A binder for this site on the E3 ubiquitin-protein ligase ARI8 of Heracleum sosnowskyi faces a mixed chemical problem. The helical surface presents leucines and aromatic rings alongside acidic and basic side chains, so nonpolar area must be covered without stranding charges away from water. All structures and binding effects described here are inferred by computation rather than measured.

Target sequence: MVREYLKGRRCGACKEYFRGEKAFSAYLSQRAKKCYRRYFHYYERWVANHKSKEKALAYLNVIKTEKLEQLRELLEHFGLKAPEFGFLAEAWEQIVECRRVLKWSYVYGYYMPEEASSKTKLFEYLQGEAELALERLHDCAENTIKRYSKGLEHEFDAIRTELVDRTPSTRFFFANFVNGVSNIVVWIGKLEWRLIIMSREMR

Starting minibinder, 80 residues: SLEKLAKALKKQYPELSEEQAMAVAKMFLSEMYLDALSGEDPKEHLKKAEEEGVISEEVREKLEEMVDEFLEEMEEEEEE

Predicted structure:
Amino acid sequence: MVREYLKGRRCGACKEYFRGEKAFSAYLSQRAKKCYRRYFHYYERWVANHKSKEKALAYLNVIKTEKLEQLRELLEHFGLKAPEFGFLAEAWEQIVECRRVLKWSYVYGYYMPEEASSKTKLFEYLQGEAELALERLHDCAENTIKRYSKGLEHEFDAIRTELVDRTPSTRFFFANFVNGVSNIVVWIGKLEWRLIIMSREMR
Amino acid sequence: SLEKLAKALKKQYPELSEEQAMAVAKMFLSEMYLDALSGEDPKEHLKKAEEEGVISEEVREKLEEMVDEFLEEMEEEEEE
Repeated sequence: MVREYLKGRRCGACKEYFRGEKAFSAYLSQRAKKCYRRYFHYYERWVANHKSKEKALAYLNVIKTEKLEQLRELLEHFGLKAPEFGFLAEAWEQIVECRRVLKWSYVYGYYMPEEASSKTKLFEYLQGEAELALERLHDCAENTIKRYSKGLEHEFDAIRTELVDRTPSTRFFFANFVNGVSNIVVWIGKLEWRLIIMSREMR
Repeated sequence: SLEKLAKALKKQYPELSEEQAMAVAKMFLSEMYLDALSGEDPKEHLKKAEEEGVISEEVREKLEEMVDEFLEEMEEEEEE
């Protein structure tokens, strides 16, 4: 659905390229390739974050159901202190929300003016920093799950400390990213509503 | 201070509101803390941002001052 929405919003030269028309003019072909590369760049980033969000939702659901309780019972059976798992749920909830924000920030960025403006450059820089922060938080959270699953508790305290520190710091960064790029939350809501409409029209 | 950083950012980016410039300043502070958590040098990150034209020399200098303050606080916490 988003793939089709973005295809419909591309420039005229890019639309001609996607319709399979061969531009015999080298100029039109070059412009179409530049527009396609820009479209593909943002589409890939949207897809990657959407998939990562769906994976994070799966982990969050496991944490909120019986799997985390089973792990707690295993640790207690061996006489180990059962750690509070609230920090895991908080981390995965934050990852899901941040993946949602970042995913739609690429659609927002796609519709920003193509001209090199200083505000556009600032947005792209901060978006890249958001990507990095989120990737590091997500890796940390996945490594925590893997160690619980394997019973590798000798590394748990360090990873727990890192996760507990990263979660609020990443939340703070993303909250300010949304505020600094005014109306991104409203923009996301409007886009999601449009995608619902497009899905109904395409069935 | 954070307010001085936000003013320098608004000077570089006049199209930002005061609230937006403050939010951007807070993001750069978060970036410094997150770099430290990863064992990375925040000053190298800031130099790259300056070279790309994202932050001015004035903004970078203010951020580097805040990096020094942050690192001094971390060293004091590790000592008794």

Each trial mutates binder residues in the working design, the best design up to that point.

## Trial 1

With Glu31 to Arg and Tyr33 to Met, the design comes out ahead in the prediction, and both mutations are carried forward. Binder Glu31, on helix 2, hydrogen bonds to target Tyr125 but lies near the like charge of target Glu129. Arginine trades that bond for a salt bridge to Glu129, while Met33 loses the tyrosine's contact with target Ser169. Relief of repulsion is a plausible cause, though neither mutation is tested alone.

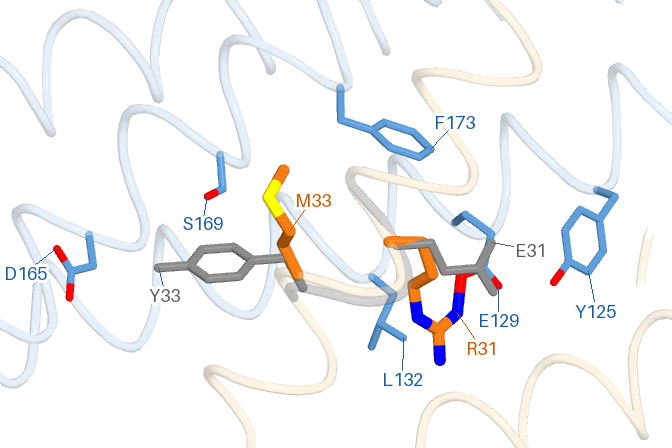
Glu31 to Arg and Tyr33 to Met near target Tyr125, Glu129 and Ser169, with old side chains gray, new ones orange and target residues blue. Here and below, any dashes link polar atoms that lie close in one sampled model; only those that persist from model to model count as bonds in the text.

## Trial 2

Val24 to Ala with His45 to Val comes out far behind in the prediction. Alanine scarcely reaches target Leu122 and Leu126, against which the valine rests, and position 45 on helix 3 loses its hydrogen bond to target Tyr125. Either loss may contribute.

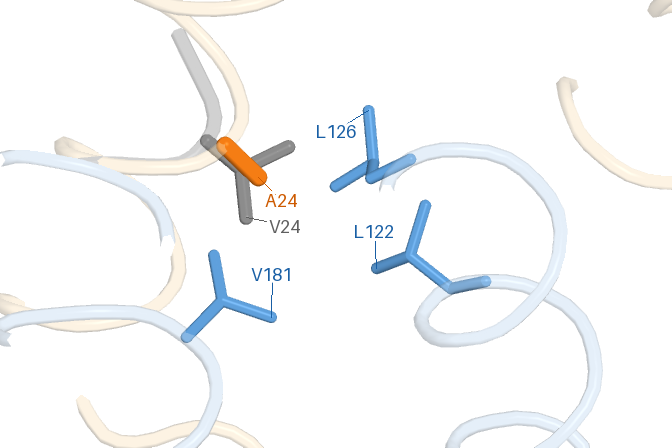
Val24 to Ala beside target Leu122, Leu126 and Val181.

## Trial 3

Tyr13 to Gly and Lys26 to Met put the design far behind in the prediction. Methionine keeps the lysine's contacts with target Phe172 and Asn176, whereas glycine removes a ring lying against target Ser118 and Leu122. Lost packing and a looser binder loop seem the likelier explanation.

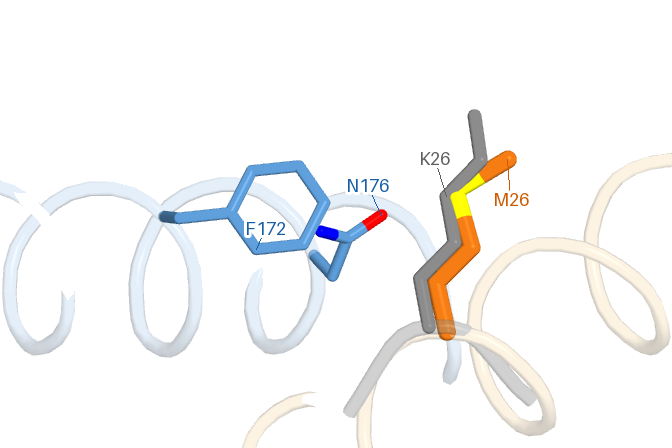
Lys26 to Met beside target Phe172 and Asn176.

## Trial 4

The variant carrying Ser30 to Ala and Ser38 to Asp comes out ahead in the prediction and becomes the working design. Alanine touches target Phe172 as well as Phe173, and aspartate replaces hydrogen bonds to target Arg136 and Arg166 with salt bridges. A methyl group suits aromatic neighbours and a carboxylate suits arginines, but their contributions are not separated.

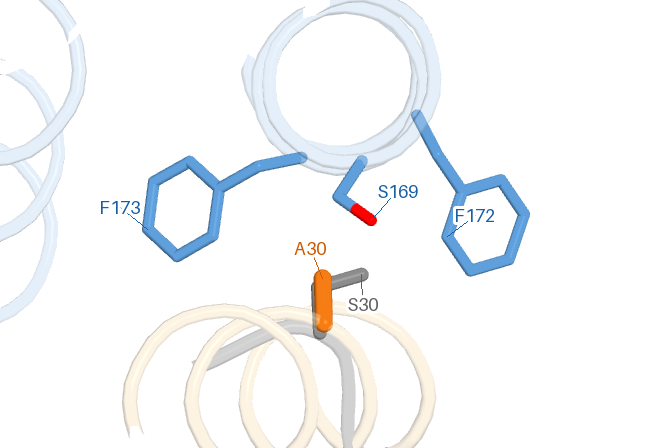
Ser30 to Ala beside target Ser169, Phe172 and Phe173.

## Trial 5

Combining Tyr13 to Phe with Met27 to Phe leaves the design far behind in the prediction. Both positions keep their partners, and Phe27 also meets target Glu129. However, binder Val24 leaves target Leu126, and hydrogen bonds to target Lys119 and Lys121 disappear. A rigid ring in the middle of helix 2 may shift the binder's seating.

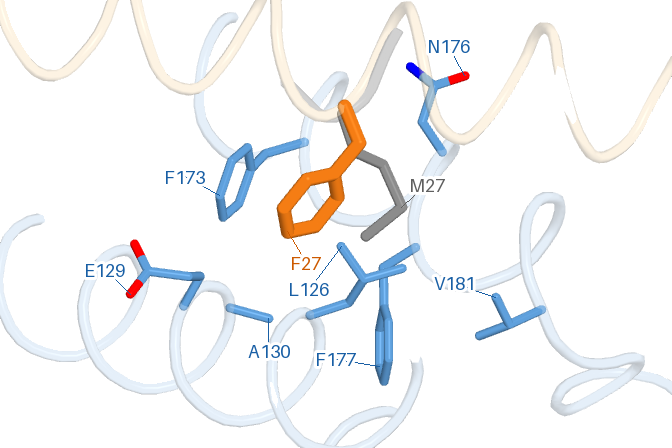
Met27 to Phe among target Leu126, Glu129, Phe173 and Phe177.

## Trial 6

Glu15 to Met with Met33 to Phe comes out about level in the prediction, so neither is kept. Loop residue 15 still touches target Lys119 but no longer hydrogen bonds to its backbone, while Phe33 settles against target Ser169. These changes may be minor or may cancel.

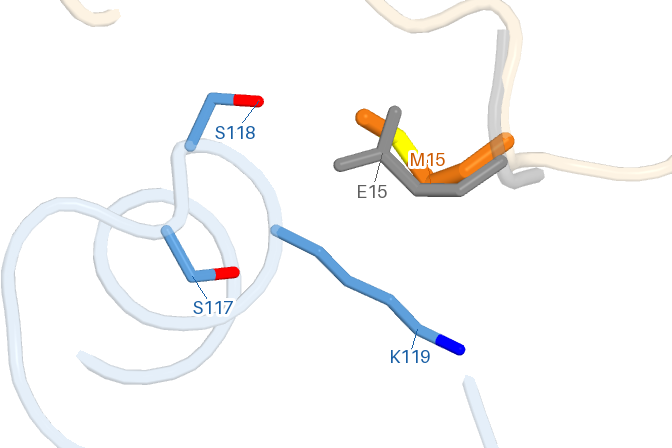
Glu15 to Met beside target Ser117, Ser118 and Lys119.

## Trial 7

After Gln20 to Pro and Met27 to Asp, the design falls far behind in the prediction. Proline retains the contact with target Gly180. Aspartate loses target Phe177 and places a negative charge among nonpolar residues and near target Glu129, probably at a cost in both desolvation and repulsion.

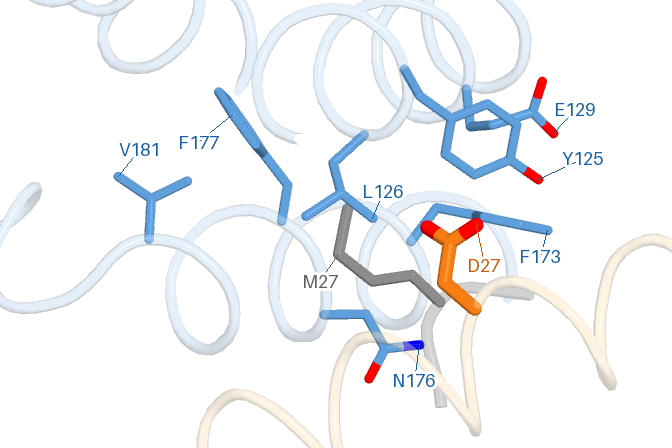
Met27 to Asp among target Leu126, Glu129, Phe173 and Phe177.

## Trial 8

Met27 to Gln together with Asp38 to Val comes out far behind in the prediction. The binder cannot be placed reliably, so contacts offer no explanation. Chemically, the pair makes a hydrophobic position polar and removes the charge facing target Arg136 and Arg166.

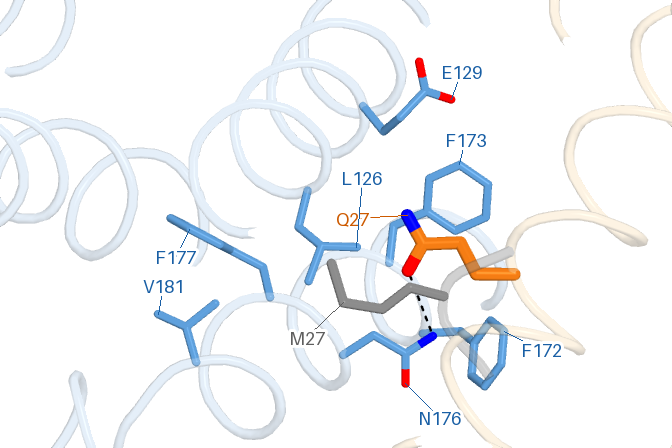
Met27 to Gln with target Leu126, Phe173 and Phe177.

## Trial 9

Leu34 to Pro and Glu52 to His set the design behind in the prediction. Position 34 loses target Ser169, and position 52 loses a backbone hydrogen bond with target Lys121. Binder Ala30 and Leu37 also shed contacts, suggesting that proline, which lacks an amide hydrogen, distorts helix 2.

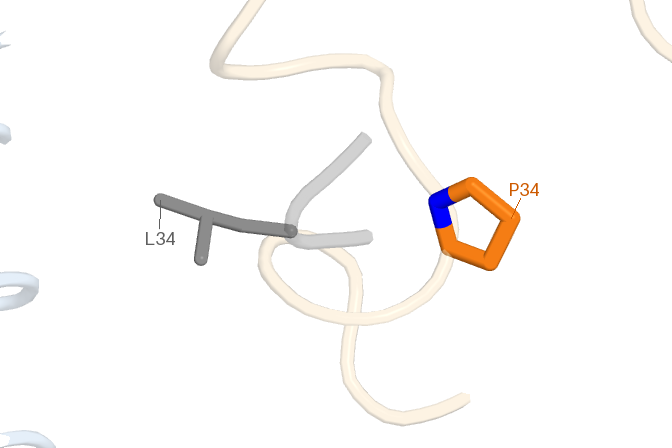
Leu34 to Pro, with the old binder laid onto the new pose and no target residue near enough to draw.

## Trial 10

With Ala23 to Leu and Val54 to Ile, the design comes out far behind in the prediction. Both keep their partners, with Leu23 adding target Asn179 and Ile54 adding target Lys121, so the contacts do not readily explain the result. Binder Gln20 shifts from target Gly180 to Asn183, possibly a sign of crowding.

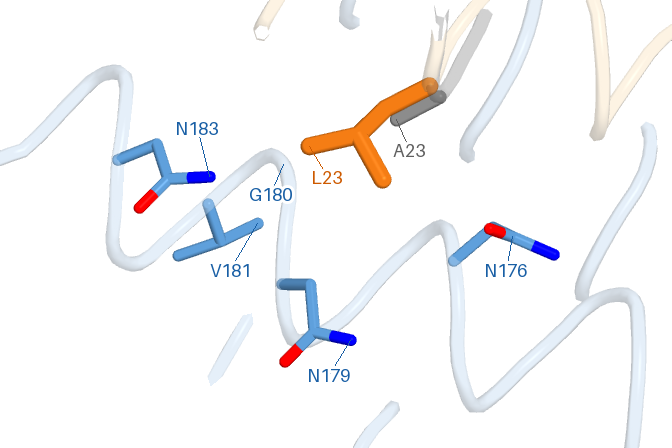
Ala23 to Leu beside target Asn176, Asn179 and Gly180.

## Trial 11

Met27 to Ile with His45 to Lys finishes roughly even in the prediction, and the working design stands. Isoleucine preserves the methionine's contacts with target Leu126, Phe173, Asn176 and Phe177. Lysine forms a salt bridge to target Glu129, where the histidine now has no stable partner. Another aliphatic residue appears tolerable at 27, unless the new bridge masks a loss.

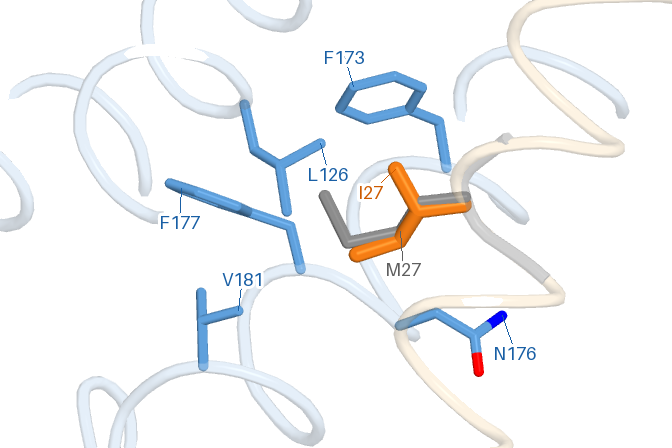
Met27 to Ile among target Leu126, Phe173, Asn176 and Phe177.

## Trial 12

Arg31 to Glu and Leu34 to Tyr come out far behind in the prediction. Glutamate turns the salt bridge with target Glu129 back into a meeting of like charges. Tyrosine extends beyond target Ser169 to Ala133 and Phe173. Repulsion, added bulk or both could be responsible.

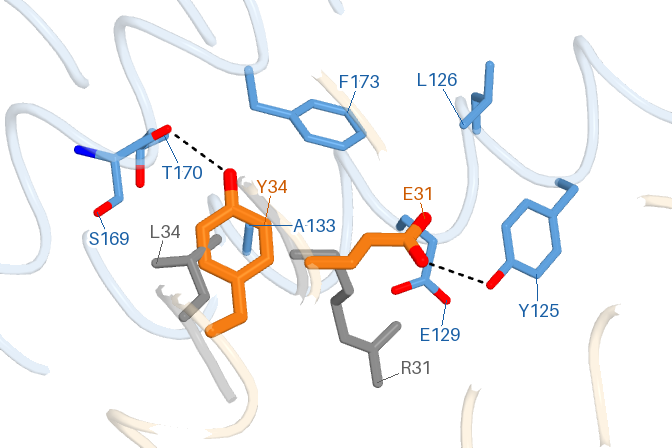
Leu34 to Tyr and Arg31 to Glu near target Glu129, Ala133, Ser169 and Phe173.

## Trial 13

Pairing Tyr13 to Met with Leu34 to Tyr puts the design far behind in the prediction. Met13 keeps target Ser118 and Leu122, and Tyr34 gains hydrogen bonds to target Ser169 and Thr170, yet those to target Lys119 and Lys121 vanish. Accommodating the ring may unsettle the other end of the interface, although the loop mutation could also do so.

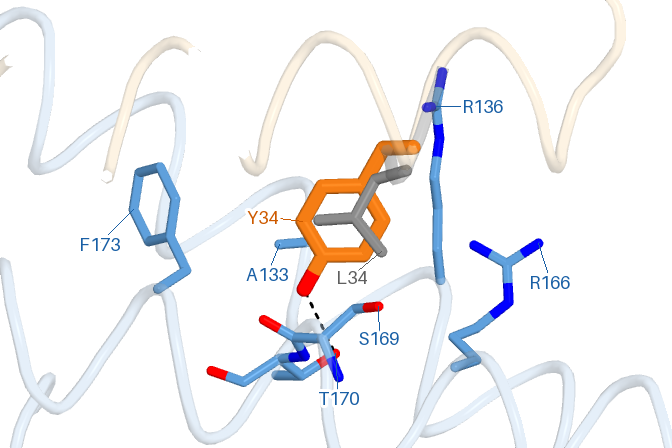
Leu34 to Tyr among target Ala133, Ser169, Thr170 and Phe173.

## Trial 14

The variant with Leu37 to Phe and Asp38 to Gln lands far behind in the prediction. Phenylalanine gives up the leucine's contacts with target Asp165 and Arg166, and glutamine offers only a hydrogen bond to target Arg136 in place of salt bridges. Binder Ala30 and Leu34 lose contacts too, as if this end of helix 2 lifts away.

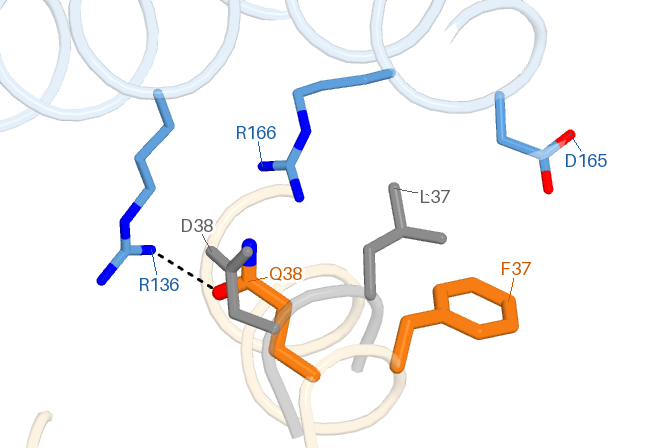
Asp38 to Gln and Leu37 to Phe beside target Arg136, Asp165 and Arg166.

## Trial 15

Arg31 to Gln with Asp38 to Ser comes out about level in the prediction and is not adopted. Salt bridges give way to hydrogen bonds, from Gln31 to target Tyr125 and from Ser38 to target Arg166. Binder Leu37 and His45 add hydrogen bonds of their own, so neutral polar contacts can apparently stand in for these ion pairs.

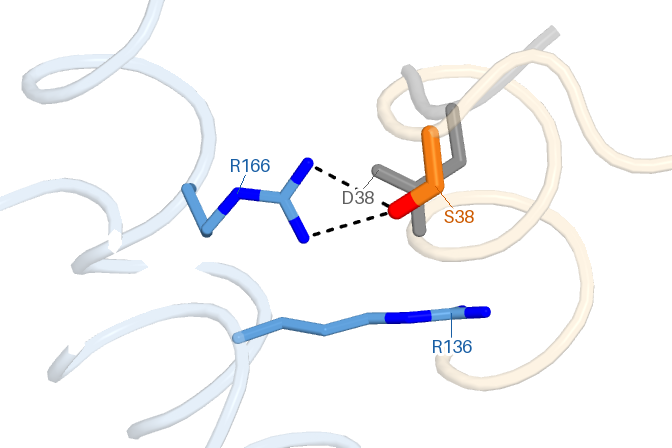
Asp38 to Ser beside target Arg136 and Arg166.

## Trial 16

Met27 to Tyr and Ala30 to Ile leave the design far behind in the prediction. Tyrosine adds hydrogen bonds to the target backbone at Leu126 and Ala130, and isoleucine reaches target Ser169. Neighbouring binder residues Val24, Lys26 and Arg31 all lose packing, which suggests that the larger side chains prop the helix away.

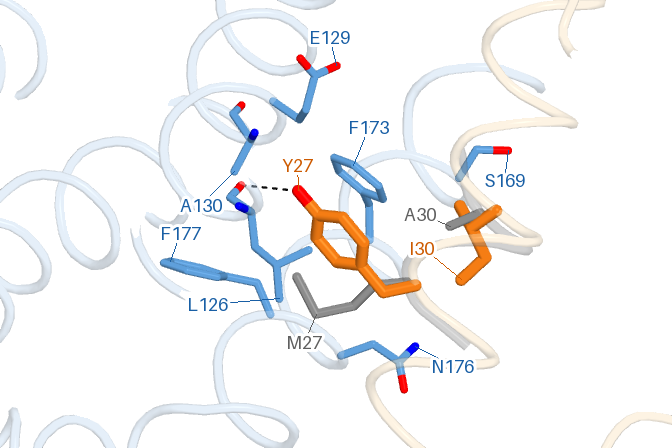
Met27 to Tyr and Ala30 to Ile among target Leu126, Ala130, Ser169 and Phe173.

## Trial 17

With Tyr13 to Lys and Met27 to Phe, the design comes out far behind in the prediction. The modelled arrangement is too uncertain for contacts to be read. A charge beside target Leu122 and a ring at binder position 27 are both possible liabilities.

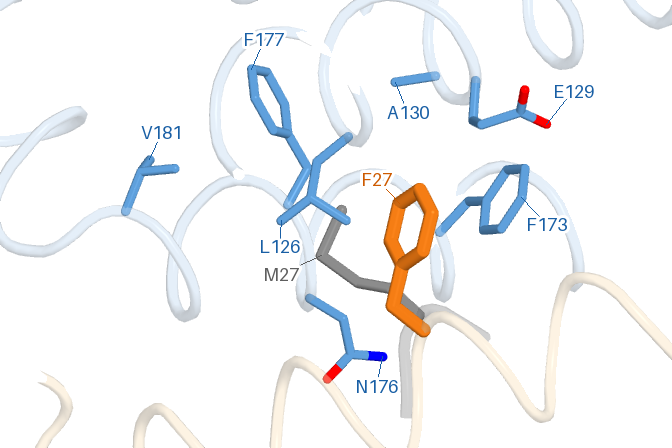
Met27 to Phe with target Leu126, Phe173 and Phe177.

## The resulting design

The best design overall is that of trial 4, which carries Ser30 to Ala, Glu31 to Arg, Tyr33 to Met and Ser38 to Asp. It comes out far ahead of the start in the prediction, with a confidently modelled interface.

Final sequence: SLEKLAKALKKQYPELSEEQAMAVAKMFLARMMLDALDGEDPKEHLKKAEEEGVISEEVREKLEEMVDEFLEEMEEEEEE

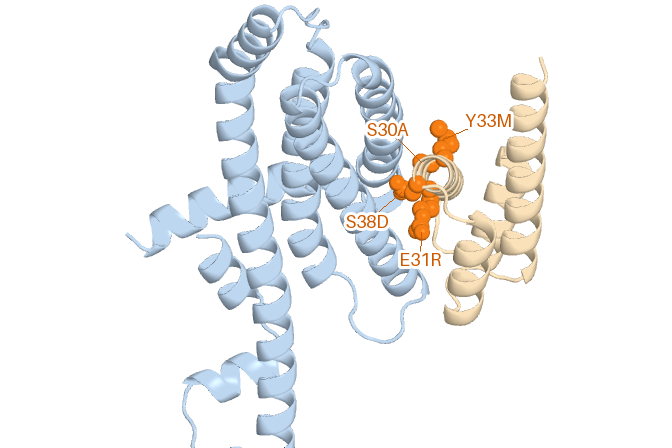
The final complex, with the target pale blue, the binder pale orange and side chains that differ from the start as orange spheres.

Because the mutations come in pairs, preferences at single positions remain inferences. The predictions favor a binder whose helix 2 presents a closely fitted aliphatic face: Val24 against target Leu122 and Leu126, methionine or perhaps isoleucine at 27 against target Leu126, Phe173 and Phe177, small alanines at 23 and 30, and leucines at 34 and 37. Tyrosine is favored at binder loop position 13, since every variant replacing it falls far behind.

Around this core, the predictions favor binder Arg31 opposite target Glu129 and binder Asp38 opposite target Arg136 and Arg166, although glutamine and serine together do about as well. They disfavor acidic residues near target Glu129, aromatic or polar residues at binder position 27, a shorter side chain at 24, proline at 34, and extra bulk at 23, 30, 34 or 37, even where that bulk brings new contacts.